# Fitting an antibody to a YhcH/YjgK/YiaL family protein

The surface this antibody covers, on a YhcH/YjgK/YiaL family protein from Flavobacteriaceae, consists of strands bearing aromatic and aliphatic side chains, bordered by loops rich in charge. Nothing here has been measured: structures and effects on binding are all computed.

Target sequence: MITGTLENIKEYQAIYPAISELASYLENHSLSDLDTKTALETITLIPLKSEKPGDNFDPRVLEAHKVQMDIHITLSGVDVVAYADLDKESAIFKEYDKDGDYLLAHSDNIKTITVPAGYFCIIPNQFAHMALYAGHQDVKKIVVKFNA

Starting Fv: VH: DVQLQESGPSLVKPSQTLSLTCSVTGDSISRQFWSWIRKFPGNRLEYMGYVDNRGEGEYNPSLKSRISITRDTSKNQYYLDLNSVTTEDTATYYCANFHYDYWGQGTLVTVSA VL: DIVLTQSPATLSVTPGNSVSLSCRASQSVKRFLHWYQQKSHESPRLLIKFASKLASGIPSRFSGSGSGTDFTLSINSVETEDFGMYFCQQMYGSTMTFGGGTKLEIK

This is the structural model for those sequences.
């Protein structure tokens, strides 16, 4: 789990080359103006809003991905991201679905991180996670998806 | 407080389909995963399967060919259908949420000619 | 399937004494083991989650320990309402399984 200010996200482009495209996009665009899913060359930008946890929210269910990674960028409000180490702290109860690029797990040690406005959270594939977790309020955010 | 209650027949003939209903109060069933468990004579408990928060069923491989777990969010109910029953399916059937902190009262179902 | 073996099958105890119940898994379940109490004509009641975490509303005389393959449920100073069946359950594998149970009865 990697967090920081959006202004410093380009420091991670050596580890995650797709961040170079995000950094270039940010030079010419404001994320707050984005209102629809936008596919670029290597990244997809997905605008989201959430007032409170949705009807399908279960605080004990986490997900993980194998092909894609997420960067969660909070534009306003405060996001909450739950996470656990997939190998050490989790048990998979729904095996990996290739079509959806996900599995589901529960964990004996769920931790949370707060992602305030102007911050990002990069989620490596080794973590089971759930963004927009219990305790978030009035979030406006961008999810950046890319192949790891 | 979440409460669960099983309902359905107490007697089913061999080869028929056993159909049970779990009625949930105190929360929307769309918020969690919901399970069926059975207890055989002799106190052996068996996990049967669950329906997820999107309405998809996942089942114990031992039952997969003859089990279906479904839901109706407008009635706040979920269901067990077990096909082609035999006397070996005689058990007390429980509904429970996926993490088993809420259980129904249990209903005894006898499979007999 | 992951097999859970509980021992002893029956445990006789005088109220006020302490007891320990064993659950052994056929392979590691890490800490994904839960304990349930079931009294006659009642539904199971969650006591311990994740090997050692006390469930909401459960008296502190109950405790759990262990990880991997060997787990213990302990009851300090058994009370008359504690008599009944005790089951362990694993949620590490995609197919959940239960132990055969231990009956706790008055000596």

Binder residues are marked HC (heavy chain) or LC (light chain), and unmarked residues belong to the target. Numbering runs sequentially along each chain rather than following an antibody scheme. Each variant is built on and compared with the working design, the best so far.

## The Phe93 patch and the Asp55 loop

Problem: What is the expected effect on binding of HC Tyr50Lys/HC Phe98Arg/LC Gly93Pro?

Solution: It is likely much impaired, and the starting design stays. HC Tyr50 and HC Phe98 both rest on Phe93, the latter also on His106, while LC Gly93 only grazes Ile92. The variant has no reliable pose, plausibly because charged side chains suit this aromatic patch poorly.

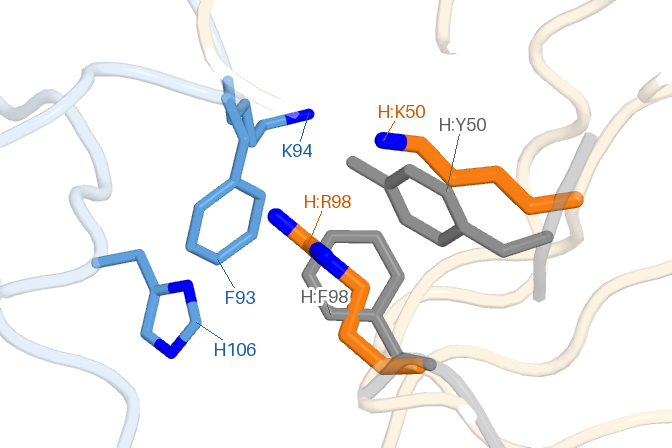
HC Phe98Arg and HC Tyr50Lys near Phe93, Lys94 and His106, with old side chains gray, new ones orange and target residues blue. Here and below, any dashes link polar atoms that lie close in one sampled model; only those that persist from model to model count as bonds in the text.

Problem: With HC Arg31Lys/HC Phe98Tyr/LC Gly93Arg, would the binder hold the target more firmly?

Solution: No, less firmly by prediction, so none is kept. HC Lys31 still lies against Asp55 but lacks the arginine's salt bridge and backbone hydrogen bond. HC Tyr98 keeps Phe93 and loses His106, and LC Arg93 finds no lasting partner. Either loss could contribute.

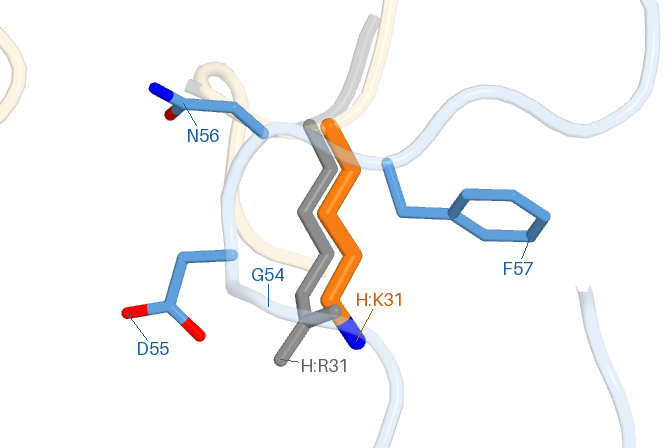
HC Arg31Lys beside Gly54, Asp55, Asn56 and Phe57.

Problem: HC Phe98Trp/HC Asp101Glu/LC Met91Ile would impair recognition of the target. True?

Solution: True, as modelled, and the variant is dropped. The contacts do not explain why. HC Trp98 keeps Phe93 and His106 and adds a hydrogen bond to the latter. HC Glu101 preserves the salt bridge to Arg60, and LC Ile91 retains the packing and backbone hydrogen bond with His106.

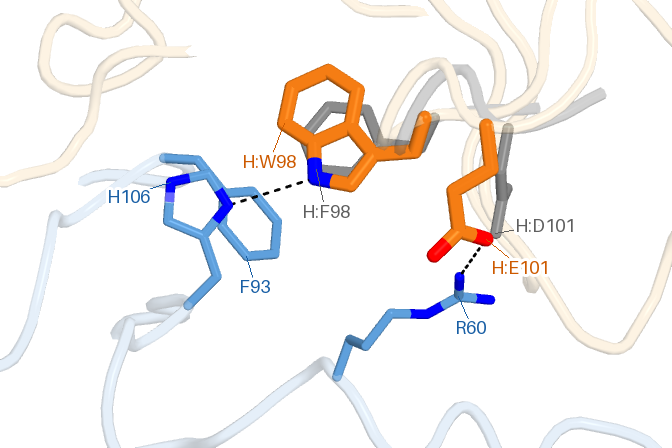
HC Phe98Trp and HC Asp101Glu with Arg60, Phe93 and His106.

Problem: Keep, cut or indifferent: HC Arg31Tyr/HC Phe33Tyr/HC His99Asp?

Solution: Cut; predicted binding worsens sharply, with no dependable pose. Tyrosine cannot reproduce the charge pairing of HC Arg31 with Asp55. HC Phe33 sits against Val61, Phe93 and Leu104, a greasy site where a hydroxyl may be unwelcome. HC Asp99 could in principle pair with Arg60, which the histidine touches, but no benefit shows here.

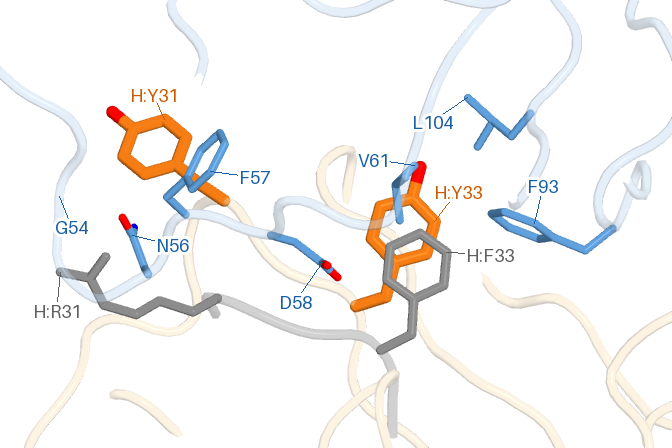
HC Phe33Tyr and HC Arg31Tyr amid Asn56, Phe57, Asp58, Val61, Phe93 and Leu104.

## The surface from Asp87 to Asp108 and the far loop

Problem: Which way does affinity move with HC Tyr50Phe/HC Phe98Arg/LC Phe32Gly?

Solution: Steeply downward, in prediction, so the working design stands. LC Phe32 spans Glu89 to Ala91 and His106 to Asp108, and glycine has no side chain to cover them. HC Phe98Arg again replaces a ring at Phe93 with a charge, probably a bigger disturbance than removing the HC Tyr50 hydroxyl. No convincing complex emerges.

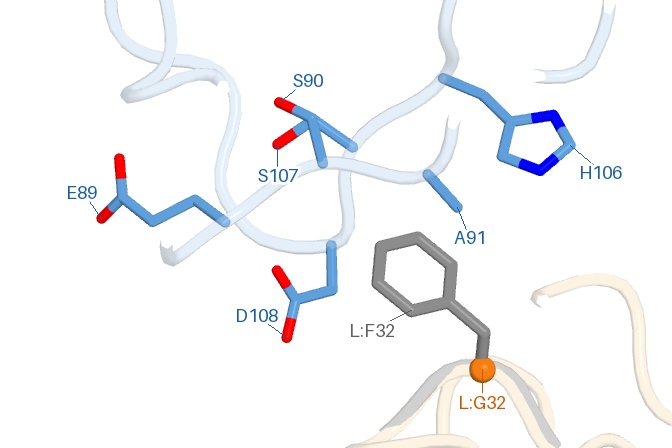
LC Phe32Gly, laid onto the earlier design's pose, facing Glu89 to Ala91 and His106 to Asp108.

Problem: How is HC Phe98Tyr/LC Arg31Trp/LC Phe32His expected to compare with the working design?

Solution: Binding is likely far weaker, and the variant is discarded. Its placement is uncertain, so only the old contacts offer clues. Tryptophan cannot form the salt bridge from LC Arg31 to Asp108, and both phenylalanines flanking His106 become more polar, which may loosen their packing.

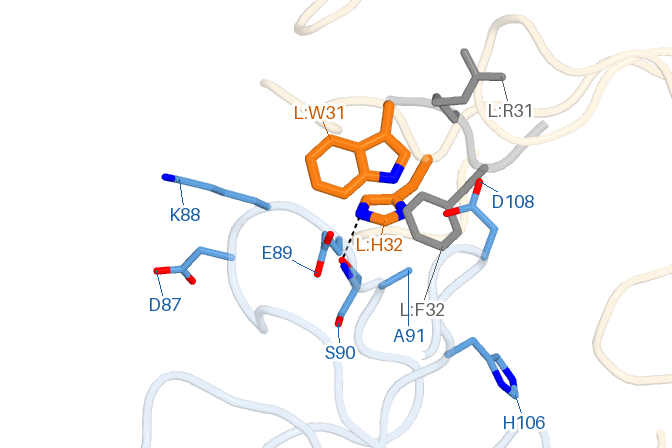
LC Phe32His and LC Arg31Trp near Asp87 to Ala91, His106 and Asp108.

Problem: Would HC Ser30Asn/HC Arg31Pro/LC Lys30Pro tighten the grip?

Solution: No, the modelled grip is far looser, and none carries forward. HC Asn30, like the serine, just brushes Asp55 and Asn56. HC Pro31 lies against Asp55, Asn56 and Phe57 but gives up the salt bridge and backbone hydrogen bond. LC Pro30 loses the lysine's hydrogen bond to the Asp87 backbone. Proline has neither charge nor an amide hydrogen, so lost polar anchors are a plausible cause.

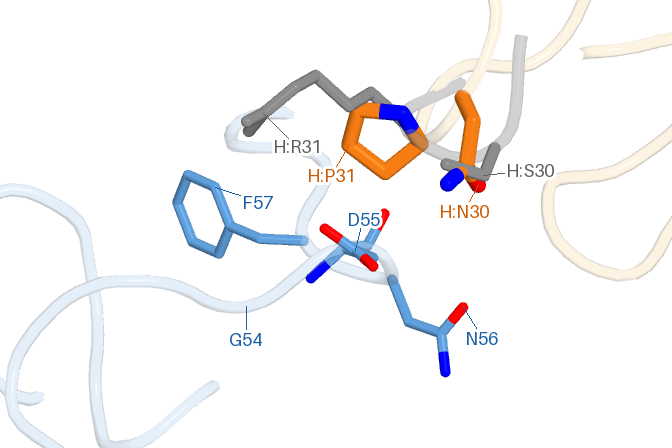
HC Arg31Pro and HC Ser30Asn alongside Gly54, Asp55, Asn56 and Phe57.

Problem: LC Phe32Val/LC Phe50Lys/LC Tyr92Trp would impair recognition. True?

Solution: True, and severely in the prediction, so it is set aside. Valine is hydrophobic but probably too short to cover what LC Phe32 does. LC Phe50 no longer offers a ring to Ser107 and Asp108, and a bulkier one replaces LC Tyr92 at Ala91. No trustworthy pose remains to separate these effects.

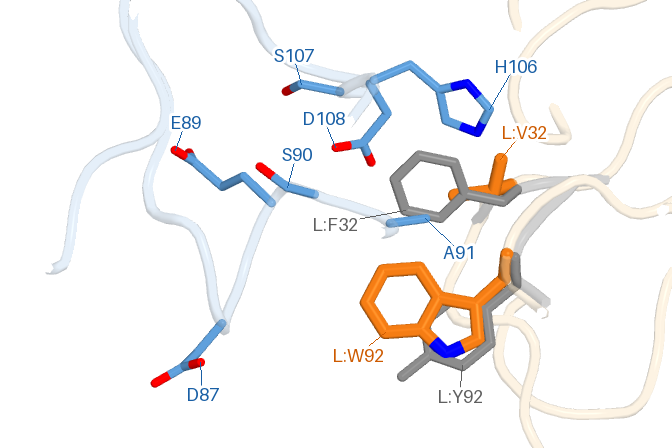
LC Phe32Val and LC Tyr92Trp, laid onto the earlier design's pose, near Glu89 to Ala91 and His106 to Asp108.

Problem: What is the call on LC Arg31Ser/LC Phe32His/LC Met91Pro?

Solution: Cut; computed binding falls heavily, and the pose is unresolved. Serine cannot salt-bridge to Asp108, and proline may distort the backbone through which LC Met91 hydrogen-bonds to His106. The recurring loss of LC Phe32 suggests that its ring matters, though it never changes alone.

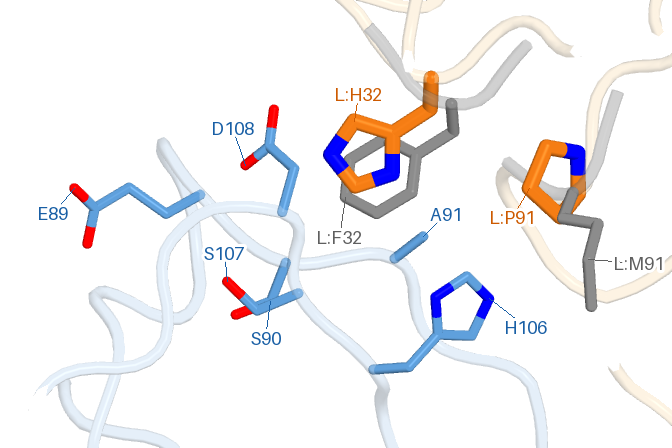
LC Phe32His and LC Met91Pro opposite Glu89 to Ala91 and His106 to Asp108.

## Around Glu95 and Arg60

Problem: In which direction does affinity go with HC Gln32Arg/LC Lys53Arg/LC Ser94Thr?

Solution: Upward, by prediction, and this becomes the working design. LC Ser94 only skims the target, whereas threonine, with its extra methyl, packs against Phe93 and Glu95. LC Arg53 preserves the hydrogen bond to the Asp108 backbone. HC Arg32 trades a faint contact with Asp58 for a potentially repulsive spot near Arg60. The added packing is the likeliest benefit, though it is not isolated.

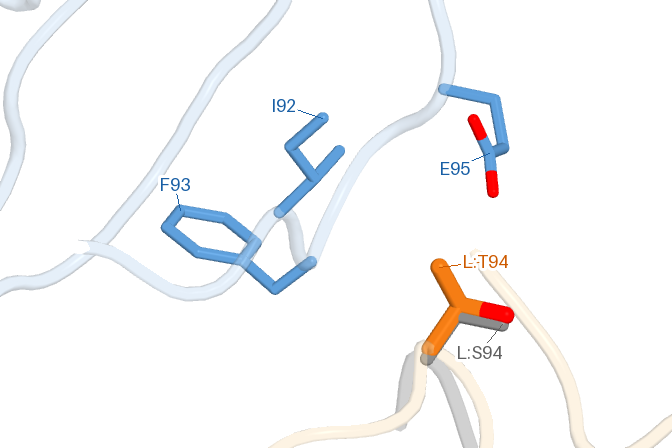
LC Ser94Thr beside Ile92, Phe93 and Glu95.

Problem: What binding outcome is expected from HC Ser30Thr/HC His99Phe/LC Lys30Arg?

Solution: Binding is likely improved, and all three join the working design. HC Phe99 extends the histidine's contact with Arg60 to Asp58, Val61 and His106. LC Arg30, with more hydrogen-bond donors than lysine, bonds to the backbone of Lys88 and Ser90 as well as Asp87, and leans on Lys88. HC Thr30 merely grazes Asn56.

Elsewhere, LC Arg53 gains packing on Asp108. These gains apparently outweigh losing the HC Asn53 hydrogen bond to Asn56, the HC Phe98 contact with His106 and the LC Arg31 salt bridge.

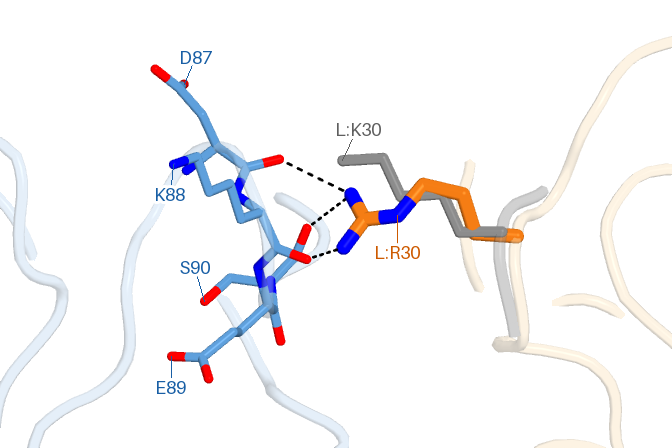
LC Lys30Arg next to Asp87, Lys88, Glu89 and Ser90.

Problem: Would the binder hold on more firmly with HC Thr30Ser/LC Met91Leu/LC Thr94Ser?

Solution: No, the predicted hold is weaker, so both threonines and the methionine stay. LC Thr94 now packs on Ile92, Phe93 and Glu95, and serine largely lets go of them. LC Leu91 keeps the His106 contacts, HC Ser30 remains marginal, and HC Asn53 regains its hydrogen bond. This fits a useful role for the LC Thr94 methyl without proving it.

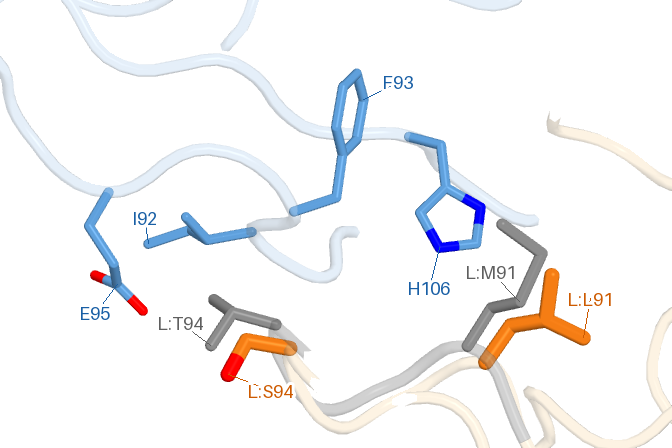
LC Thr94Ser and LC Met91Leu with Ile92, Phe93, Glu95 and His106.

## His106 and the flanking loops

Problem: HC Ser28Arg/HC Phe98Asp/LC Phe50Lys would impair recognition. True?

Solution: True; modelled recognition suffers badly, and nothing is retained. HC Asp98 leaves Phe93 and pairs with Arg60, but sits near the like-charged Asp58. LC Lys50 still meets Asp108 and swaps packing on Ser107 for a backbone hydrogen bond. HC position 28 makes no steady contact either way.

Elsewhere, new contacts include a salt bridge from HC Asp52 to Lys94, while LC Thr94 slips off Phe93 and LC Arg53 stops packing on Asp108. Added polar bonds seem a poor substitute for the lost packing.

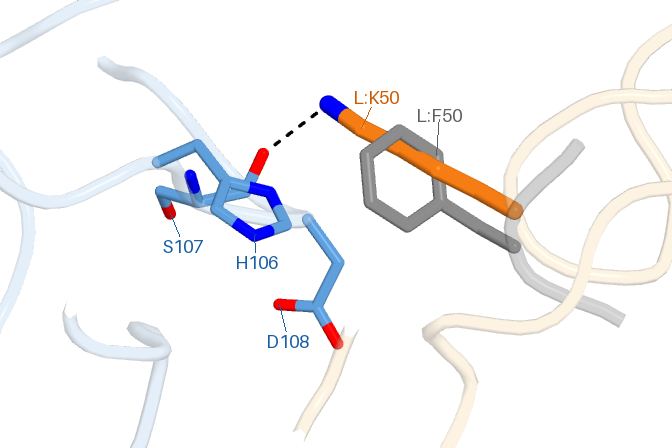
LC Phe50Lys near His106, Ser107 and Asp108.

Problem: Keep, cut or indifferent: HC Arg31Lys/LC Met91Phe/LC Tyr92Ala?

Solution: Indifferent; predicted binding is about flat, so the working design stays. HC Lys31 exchanges the arginine's hold on Asp55 for a backbone hydrogen bond with Asp58, and LC Arg30 loses its bond to Lys88. LC Phe91 keeps His106 and adds Phe93, perhaps offsetting those losses. LC Tyr92 by now only brushes Ala91 and Ile92, as does alanine.

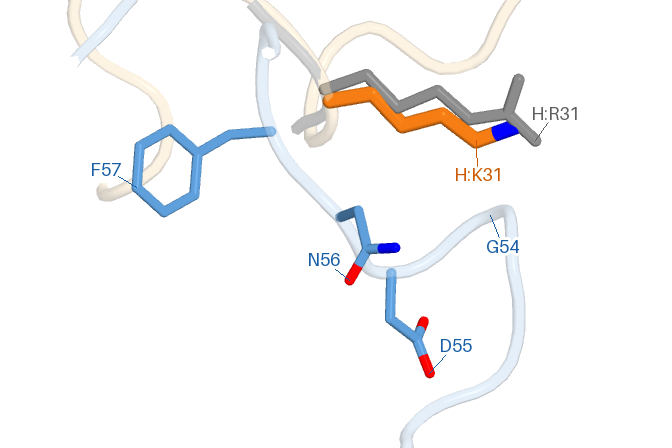
HC Arg31Lys with Gly54, Asp55, Asn56 and Phe57.

Problem: Which way does affinity shift with HC Phe98Tyr/LC Arg30Trp/LC Phe50Val?

Solution: Far downward, as computed, and the variant is dropped. LC Trp30 rests on Asp87 and Lys88 but makes none of the arginine's hydrogen bonds. LC Val50 touches Asp108 without reaching Ser107, while HC Tyr98 keeps Phe93. At Asp108, LC Arg31 recovers its salt bridge and LC Arg53 loses its packing. The missing hydrogen bonds and reduced coverage probably both count.

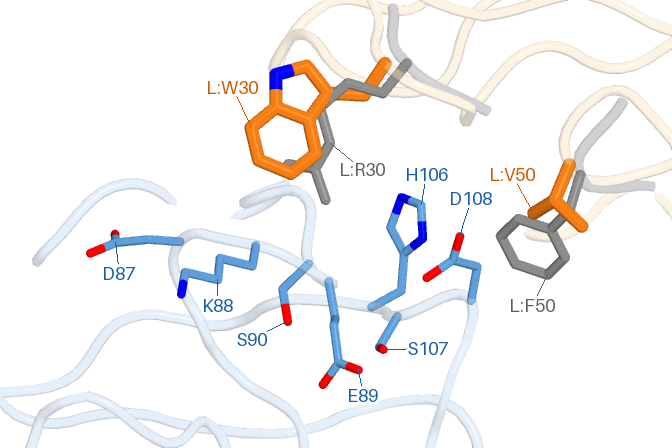
LC Arg30Trp and LC Phe50Val with Asp87 to Ser90 and His106 to Asp108.

## What the target wants

The best design overall carries HC Ser30Thr/HC Gln32Arg/HC His99Phe and LC Lys30Arg/LC Lys53Arg/LC Ser94Thr. It is predicted to bind better than the start, with a confidently modelled interface.

Final Fv: VH: DVQLQESGPSLVKPSQTLSLTCSVTGDSITRRFWSWIRKFPGNRLEYMGYVDNRGEGEYNPSLKSRISITRDTSKNQYYLDLNSVTTEDTATYYCANFFYDYWGQGTLVTVSA VL: DIVLTQSPATLSVTPGNSVSLSCRASQSVRRFLHWYQQKSHESPRLLIKFASRLASGIPSRFSGSGSGTDFTLSINSVETEDFGMYFCQQMYGTTMTFGGGTKLEIK

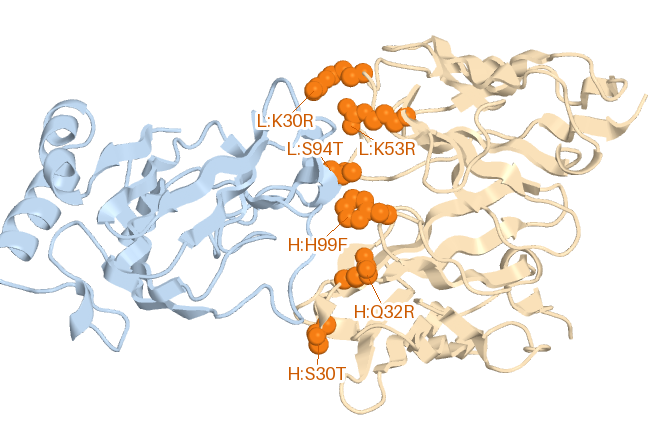
The whole final complex, with the target pale blue, the binder pale orange and side chains that differ from the start as orange spheres.

The predictions favor an aromatic centre: HC Phe33, HC Tyr50 and HC Phe98 on Phe93, HC Phe99 across Arg60, Val61 and His106, and LC Phe32 and LC Phe50 over Ser107 and Asp108. LC Thr94 adds compact packing beside Phe93. At LC position 91, methionine or possibly phenylalanine suits His106, while LC Tyr92 appears dispensable.

Around that centre, they favor arginines at LC positions 30 and 53 that hydrogen-bond to the target's loop backbone. Salt bridges join HC Arg31 to Asp55, HC Glu58 to Lys94 and HC Asp101 to Arg60, although the first can apparently be compensated for.

They argue against replacing HC Phe98, even with another aromatic, against shrinking LC Phe32 or LC Phe50 or making them polar, and against proline at hydrogen-bonding positions. Since every substitution comes with others, each preference remains an inference.